A tryptophan on a short helix is the landmark of this site on a TonB C-terminal domain-containing protein from Rubricoccus marinus. The binder is a nanobody. All structures and binding effects here are model predictions, and experiments could show otherwise.

Target sequence: MAPVDPRDQPLADWNAVADSVGYPELARRARIEATVPATVRLDARGRAARVEVSSASAIHVMLRDAAEDGLKSAVYEPAQRGTNPFAGDVDVVVIFRSRLCGTPVRF

Starting nanobody: QVKLEESGGGSVQTGGSLRLTCAASGRTSSTDYMGWFRQAPGKEREFVSGIDLGFGRAGYADSVKGRFTISRDNAKNTVDLQMNSLKPEDTAIYYCAAIVTTDTDGVEIRVIYWGQGTQVTVSS

Here is the predicted structure of the unmutated complex.
């Protein structure tokens, strides 16, 4: 796998990207968890031209699909060299952890 | 956006030492870990060493344990890799990496940002 040029690494509001992924409710209730490595290939406009998610057998298809679909639909800021937007790749890991509602943040 | 700049690479003879420095700038407050990877010609990029920026726990690839030491300076936003007892097999481009972590109610994203790399050449 070719190394990612650091000048080609796009930016994003990663909390918004995580919201775009979302934890499928059936998977959450069943306490299905996963760690999903992925690479997002962005065009110069900041849209996901291709999303490559890990095919590891331990990843439940519901979560693999959620990661892939969410990463494809998210909004990114393209990488830039000076004022010129540039197509580029970003390596991410999407982690689904079954957490109960009512953590210290909410009741 | 985290910017990473590596320095300290160069050429050295077998048994020599080098110290690499990675300086982080930009939005560094979300960065949980920094580390070093390397890529030799014709090989895949491999993990070398990393350090937790909170508690300072360090990790090393087996091939460098006992020879390399990673350290951090949170005031300067730098991470150093002290490389001793260098071998020709250590010849590679060394990349600094930073991991930015977010967490949104059950979904966590970890993003890896890379430096441009610094060449280390160890001659016989």
């Amino acid at each position: 796998m070719a190394p990612v040029d650091p000048r080609d690494q796009p930016l994003a509001d990663w909390n918004a990207v995580a919201d775009s992924v979302g934890y499928p409710e059936l998977a959450r209730r069943a306490r299905i968890e996963a760690t999903v490595p992925a690479t997002v290939r962005l065009d110069a406009r900041g849209r996901a031209a291709r999303v490559e998610v890990s095919s590891a057998s331990a990843i439940h298809v519901m979560l693999r699909d959620a990661a892939e679909d969410g990463l494809k639909s998210a909004v990114y800021e393209p990488a830039q060299r000076g004022t010129n937007p540039f197509a580029g790749d970003v390596d991410v890991v999407v982690i689904f952890r079954s957490r109960l509602c009512g953590t210290p943040v909410r009741f | 956006q985290v910017k990473l700049e590596e320095s300290g690479g160069g050429s050295v003879q077998t048994g020599g030492s080098l110290r690499l420095t990675c300086a982080a700038s930009g939005r560094t407050s979300s960065t949980d870990y920094m580390g070093w990877f390397r890529q030799a010609p014709g090989k895949e990029r491999e993990f070398v060493s990393g350090i937790d920026l909170g508690f300072g726990r360090a990790g090393y690839a087996d091939s460098v344990k006992g020879r390399f030491t990673i350290s951090r300076d949170n005031a300067k936003n730098t991470v150093d890799l002290q490389m001793n007892s260098l071998k020709p097999e250590d010849t590679a481009i060394y990349y600094c990496a930073a991991i930015v972590t977010t967490d949104t109610d059950g979904v966590e994203i970890r993003v890896i940002y890379w430096g441009q790399g610094t060449q280390v050449t160890v001659s016989s």

Numbering runs sequentially along each chain and follows no antibody scheme. The tryptophan is target Trp14. The binder's CDR3 loop lies against it and pairs, backbone to backbone, with the target stretch from Asp91 to Arg97. Every change is in the binder, and the starting design is the first running best.

## Variant 1

All told, the Glu108→Ser, Arg110→Leu, Tyr113→His variant is predicted to bind the target more weakly. It has no reliable placement to inspect. Serine cannot keep Glu108's salt bridge to target Arg97, and histidine may not reproduce Tyr113's hydrogen bond to target Trp14, but the effects are inseparable.

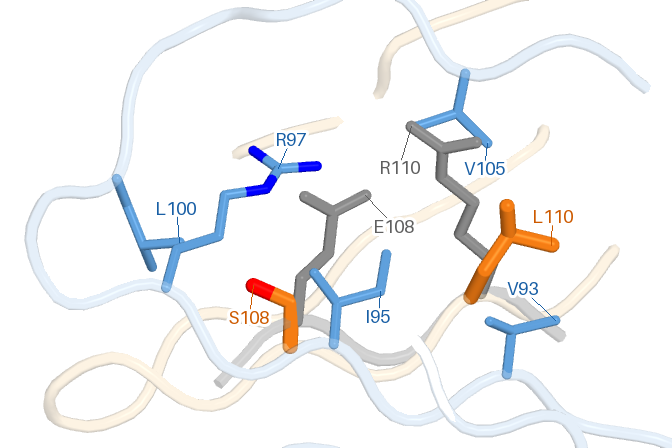
Arg110→Leu and Glu108→Ser near target Val93, Ile95 and Arg97, with old side chains gray, new ones orange and target residues blue. These views use one predicted model apiece and draw its polar contacts as dashes; a bond that most other predictions lack is treated as absent in the text.

## Variant 2

With Gly106→Arg, Ile109→Met and Val111→Pro, binding is expected to fall sharply relative to the running best. The model cannot place the binder with confidence. The original residues touch target Arg97, Val17 and Trp14, respectively. Proline lacks a backbone NH and could distort the paired strand, though it is not tested alone.

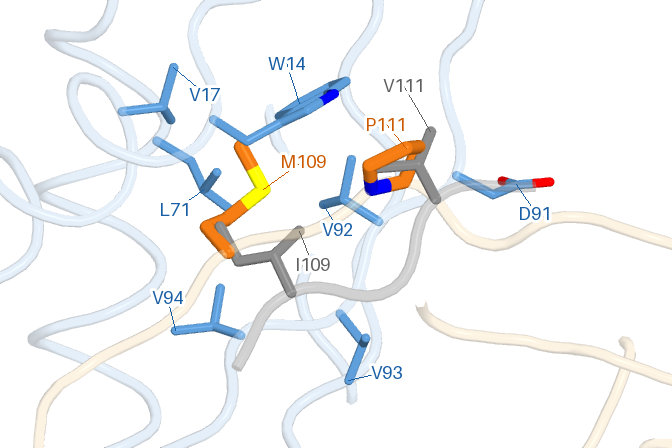
Ile109→Met and Val111→Pro near target Trp14, Val17 and Val92.

## Variant 3

The Thr102→Asn, Tyr113→Arg variant is modelled as a worse binder than the running best. Its position on the target is uncertain. Both original residues touch target Trp14, so disturbing the tryptophan's surroundings is a plausible cause.

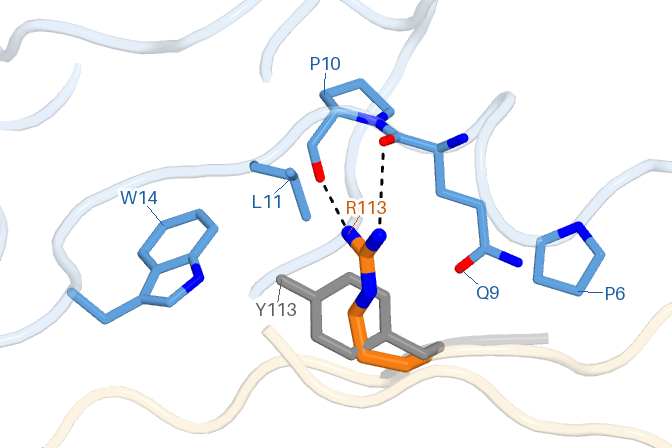
Tyr113→Arg near target Gln9, Leu11 and Trp14.

## Variant 4

Consider Asp103→Thr with Ile112→Gln. Predicted affinity is neither raised nor lowered appreciably. Position 103 gives up its salt bridge to target Arg99, and Gln112 only grazes target Gln9 and Asp91, losing the backbone hydrogen bond to the latter. Neither interaction seems essential.

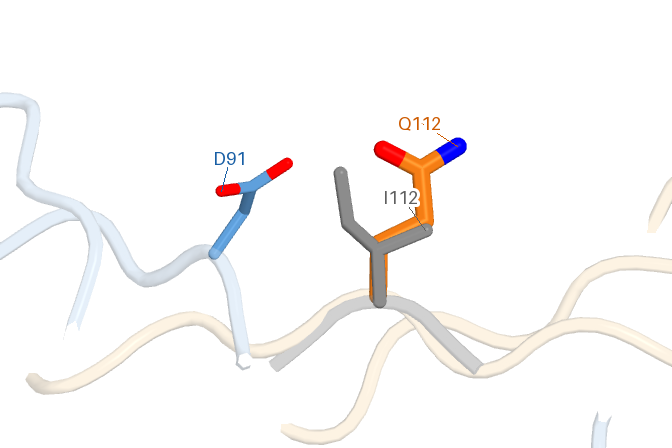
Ile112→Gln beside target Asp91.

## Variant 5

The Ile112→Pro variant, built from the running best, is computed to be about equally strong. Proline forfeits the backbone bond to target Asp91 and rests against target Met1. New packing, of binder Ile109 on target Trp14 and binder Tyr113 on target Leu11, may compensate.

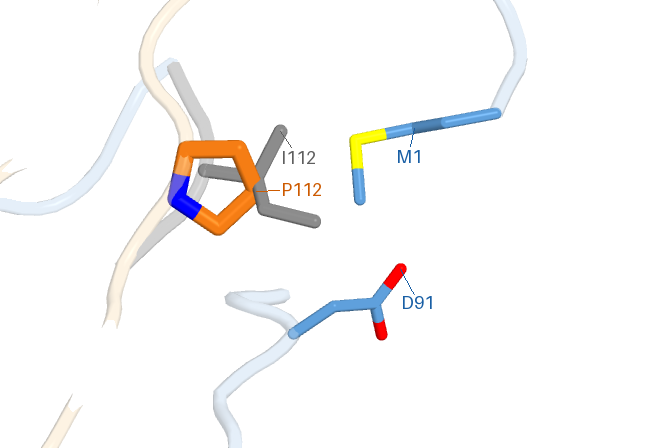
Ile112→Pro with target Met1 and Asp91.

## Variant 6

In simulations, the Thr102→Arg, Ile109→Trp, Arg110→Tyr variant is predicted to bind far less favorably than the running best. No dependable complex emerges. Ile109 normally fits among target Val17, Ala18 and Val92, where tryptophan may be too bulky, although either other change could contribute.

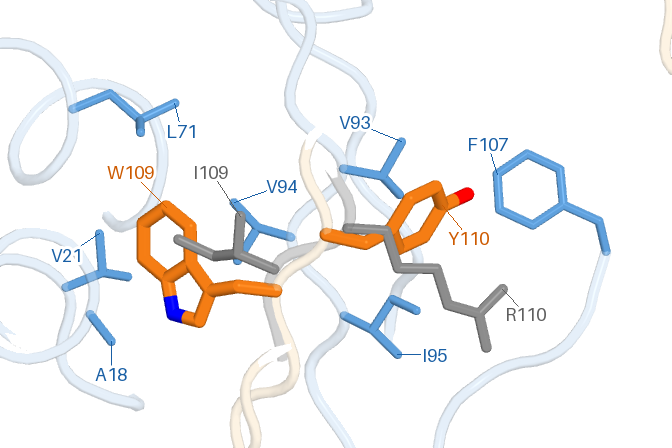
Ile109→Trp and Arg110→Tyr near target Ala18, Val21, Val93 and Ile95.

## Variant 7

Overall, the Val111→Ala variant is predicted to bind the target more strongly. Alanine still packs on target Trp14, but the binder shifts: its Val100 and Ile109 now reach Trp14 too, and its framework Phe47 meets target Phe107. The smaller side chain probably lets the loop settle around the tryptophan. This becomes the running best.

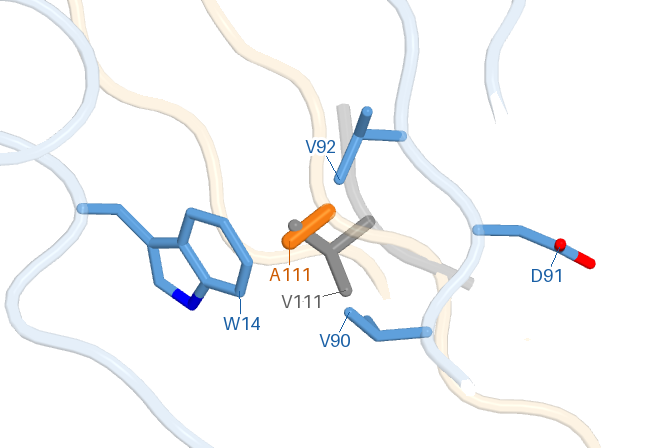
Val111→Ala near target Trp14 and Val92.

## Variant 8

Once Asp105→Tyr, Glu108→Pro and Ala111→Val are made, binding is expected to drop steeply. The modelled arrangement is unreliable. Proline at 108 can neither donate a backbone hydrogen bond to target Ile95 nor form the salt bridge with target Arg97, and valine undoes the previous gain. Both probably hurt.

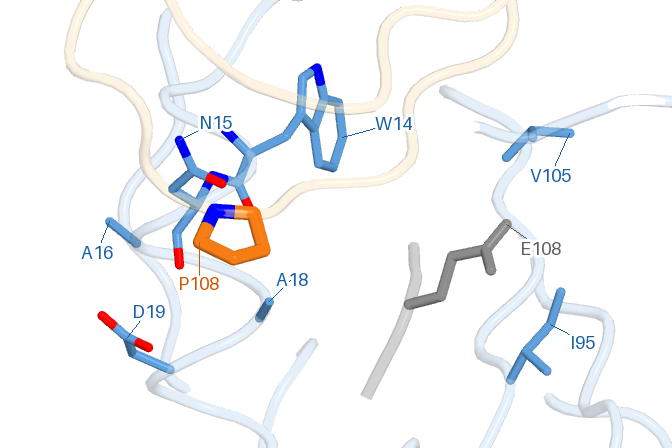
Glu108→Pro near target Ile95 and Val105, with the variant laid onto the earlier design's pose.

## Variant 9

The Tyr113→Ser variant is a far worse predicted binder than the running best. Tyrosine packs on target Gln9 and Leu11 and hydrogen-bonds to target Trp14 and the Pro10 backbone, whereas serine holds no lasting contact. The binder shifts, parting its Phe47 from target Phe107 and breaking its Trp114 bond to target Asp91. This lone change marks Tyr113 as a likely anchor.

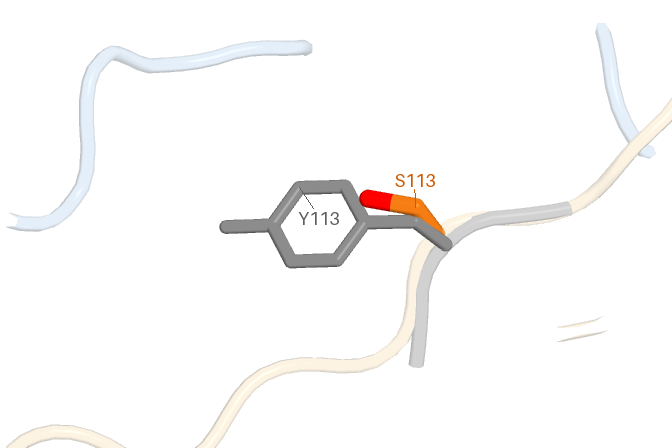
Tyr113→Ser, with the old binder laid onto the new pose and no target residue close enough to draw.

## Variant 10

Take Arg57→Ile. Computed affinity is essentially unchanged. This CDR2 position makes no steady contact with the target as either residue, which probably explains its tolerance.

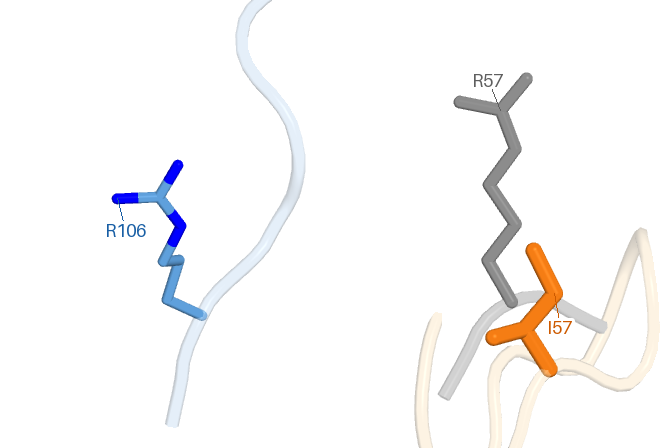
Arg57→Ile with target Arg106.

## Variant 11

Built from the running best, the Arg110→Gln, Ala111→Val variant is predicted to be the weaker binder. Gln110 keeps the backbone bond to target Val93 but no longer packs on target Val105. Val111 adds contact with target Val92, yet binder Val100 and Ile109 leave target Trp14, consistent with valine holding the loop away.

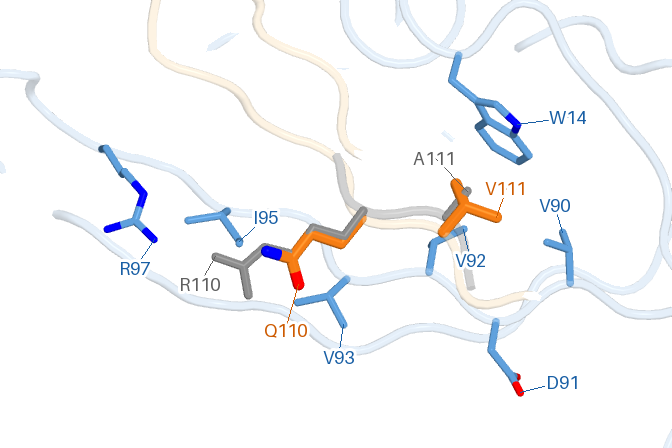
Arg110→Gln and Ala111→Val near target Trp14, Val92, Val93 and Ile95.

## Variant 12

In the modelled complex, the Thr104→Arg variant is expected to bind about as favorably as the running best. Threonine only brushes the target helix, while arginine packs on its Asn15 and Ala18 and forms a salt bridge with its Asp19. The cost of desolvating and ordering a long charged side chain may cancel the benefit.

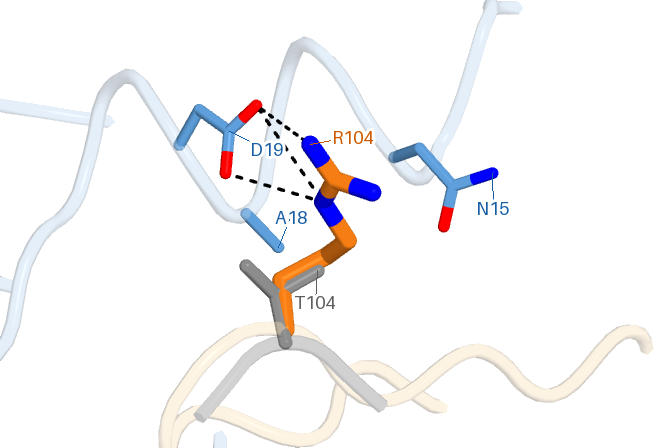
Thr104→Arg beside target Asn15, Ala18 and Asp19.

## Variant 13

All told, the Asp52→Asn, Ala58→Tyr, Asp103→Asn variant is predicted to bind much as the running best does. The two CDR2 positions have no steady hold on the target before or after, and position 103 loses only glancing contact with target Asn15 and Cys101.

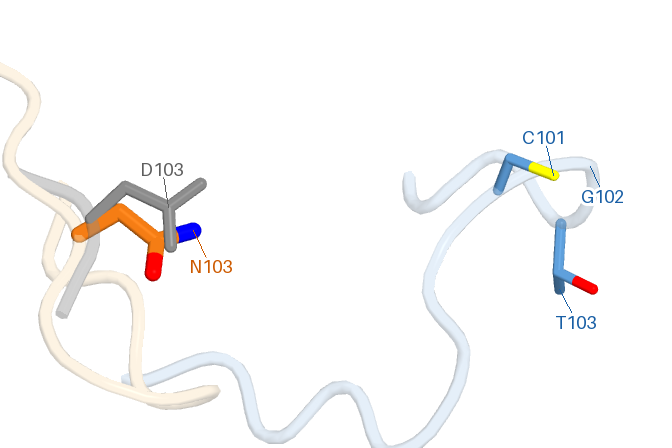
Asp103→Asn near target Cys101, Gly102 and Thr103.

## Variant 14

With Arg27→Ser and Thr102→Gln, binding is expected to decrease greatly. CDR1 position 27 loses a faint touch on target Leu11. Gln102 still packs on target Trp14 and Asn15 and adds a hydrogen bond to Asn15, while binder Val107 and Ile109 slip off target Gly22 and Val17, respectively. These modest differences do not readily explain so large a loss.

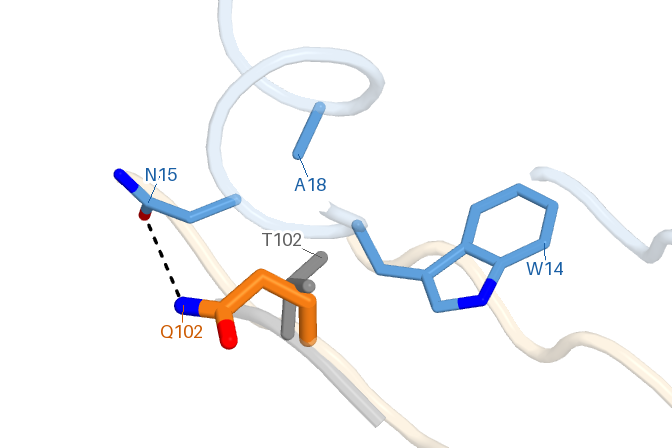
Thr102→Gln beside target Trp14, Asn15 and Ala18.

## Variant 15

The Arg27→Tyr, Tyr113→Met variant is modelled as a worse binder than the running best. Tyr27 merely skims the target. Met113 keeps contact with target Leu11 but loses both of tyrosine's hydrogen bonds, and the binder shifts, losing its Ile112 backbone bond to target Asp91. Hydrophobic bulk alone seems insufficient at 113.

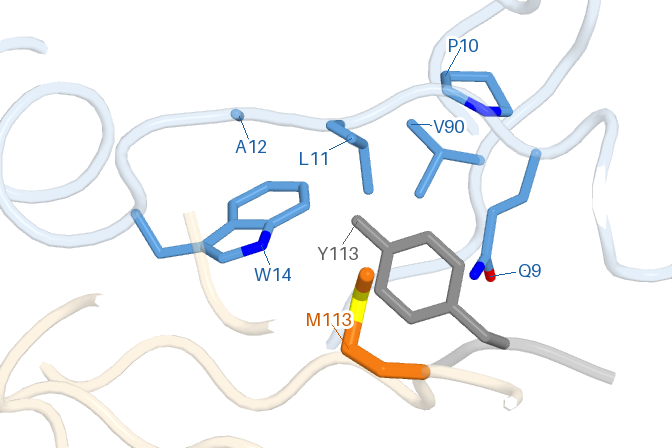
Tyr113→Met near target Gln9, Pro10, Leu11 and Trp14.

## Variant 16

Consider Asp105→His. Predicted affinity stays about level. Both residues hydrogen-bond to target Arg28 through their backbone, so the side chain appears to matter little.

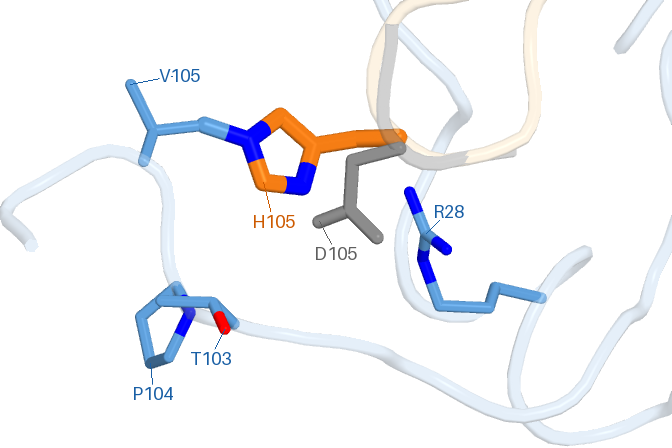
Asp105→His near target Arg28.

## Variant 17

The Arg57→Ile, Thr102→Val, Ile112→Tyr variant is computed to be a stronger binder than the running best. Val102 keeps threonine's branched shape against target Trp14 and Asn15 but is nonpolar. Tyr112 retains the backbone bond to target Asp91 and extends its packing to target Val93. Ile57 was neutral alone, so the gain probably comes from one or both CDR3 changes. All three carry forward.

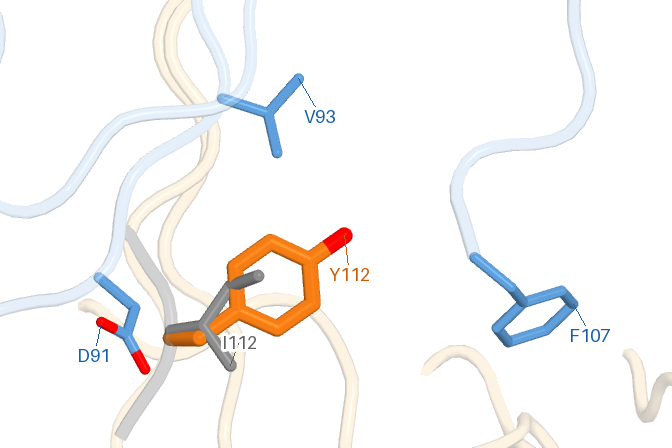
Ile112→Tyr near target Asp91, Val93 and Phe107.

## Variant 18

In simulations, the Tyr33→Ala, Arg110→Lys variant is predicted to bind more favorably than the running best. Ala33, in CDR1, still touches target Phe107. Lys110 preserves the backbone bond to target Val93, avoids arginine's close approach to the like-charged target Arg97, and hydrogen-bonds to the backbone of target Arg106. Reduced repulsion may help, but neither change is isolated. Both carry forward.

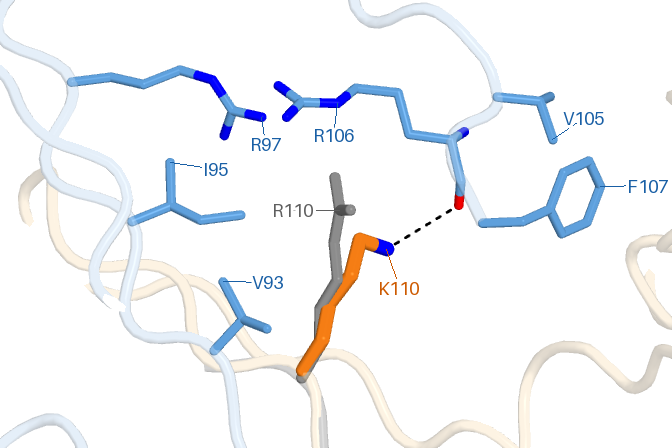
Arg110→Lys near target Ile95, Arg97 and Arg106.

## Variant 19

On balance, the Gly106→Gln, Val107→Tyr variant is predicted to bind more weakly. Gln106 packs on target Tyr23 and Arg28 but loses glycine's backbone bond to target Arg97. Tyr107 gains hydrogen bonds to the helix backbone while leaving target Gly22 and Tyr23. Binder Asp105 and Ile109 also lose target Arg28 and Trp14, respectively, suggesting that larger residues displace this turn.

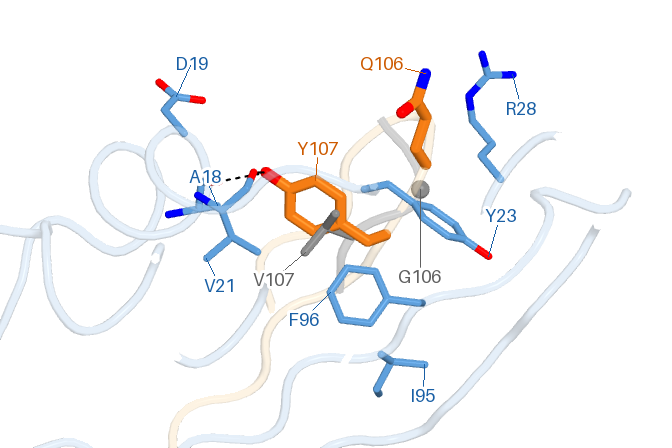
Val107→Tyr and Gly106→Gln near target Val21, Tyr23, Arg28 and Phe96.

## What this target favors

The best design is variant 18, carrying Tyr33→Ala, Arg57→Ile, Thr102→Val, Arg110→Lys, Val111→Ala and Ile112→Tyr. It is predicted to bind far better than the start, with a confidently modelled interface.

Final nanobody: QVKLEESGGGSVQTGGSLRLTCAASGRTSSTDAMGWFRQAPGKEREFVSGIDLGFGIAGYADSVKGRFTISRDNAKNTVDLQMNSLKPEDTAIYYCAAIVTVDTDGVEIKAYYWGQGTQVTVSS

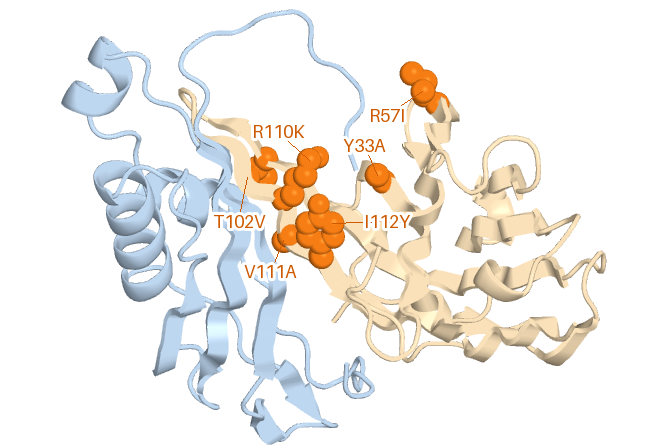
The whole final complex, with the target pale blue, the binder pale orange and the side chains that differ from the start as orange spheres.

The predictions favor a CDR3 whose backbone pairs with target Arg97, Ile95, Val93 and Asp91 through binder positions 106, 108, 110 and 112, while nonpolar side chains at 100, 102, 109 and 111 enclose target Trp14. The clearest preferences, each tested alone, are for a small alanine at 111 and for tyrosine at 113, which combines packing with hydrogen bonding.

Evidence from combined changes is less certain. It favors glycine at 106, valine at 107 against target Val21 and Phe96, glutamate at 108 facing target Arg97, and isoleucine at 109. Valine at 102, lysine at 110, tyrosine at 112 and alanine at 33 all accompany predicted gains. Binder positions 57 and 103 to 105 tolerate the substitutions tried.

The models argue against replacing Tyr113 and, more tentatively, against proline at 108 or 111, longer polar residues at 102, and extra bulk at 106, 107 or 109. Added hydrogen bonds or salt bridges do not by themselves improve predicted binding, and the fit around target Trp14 appears to matter more.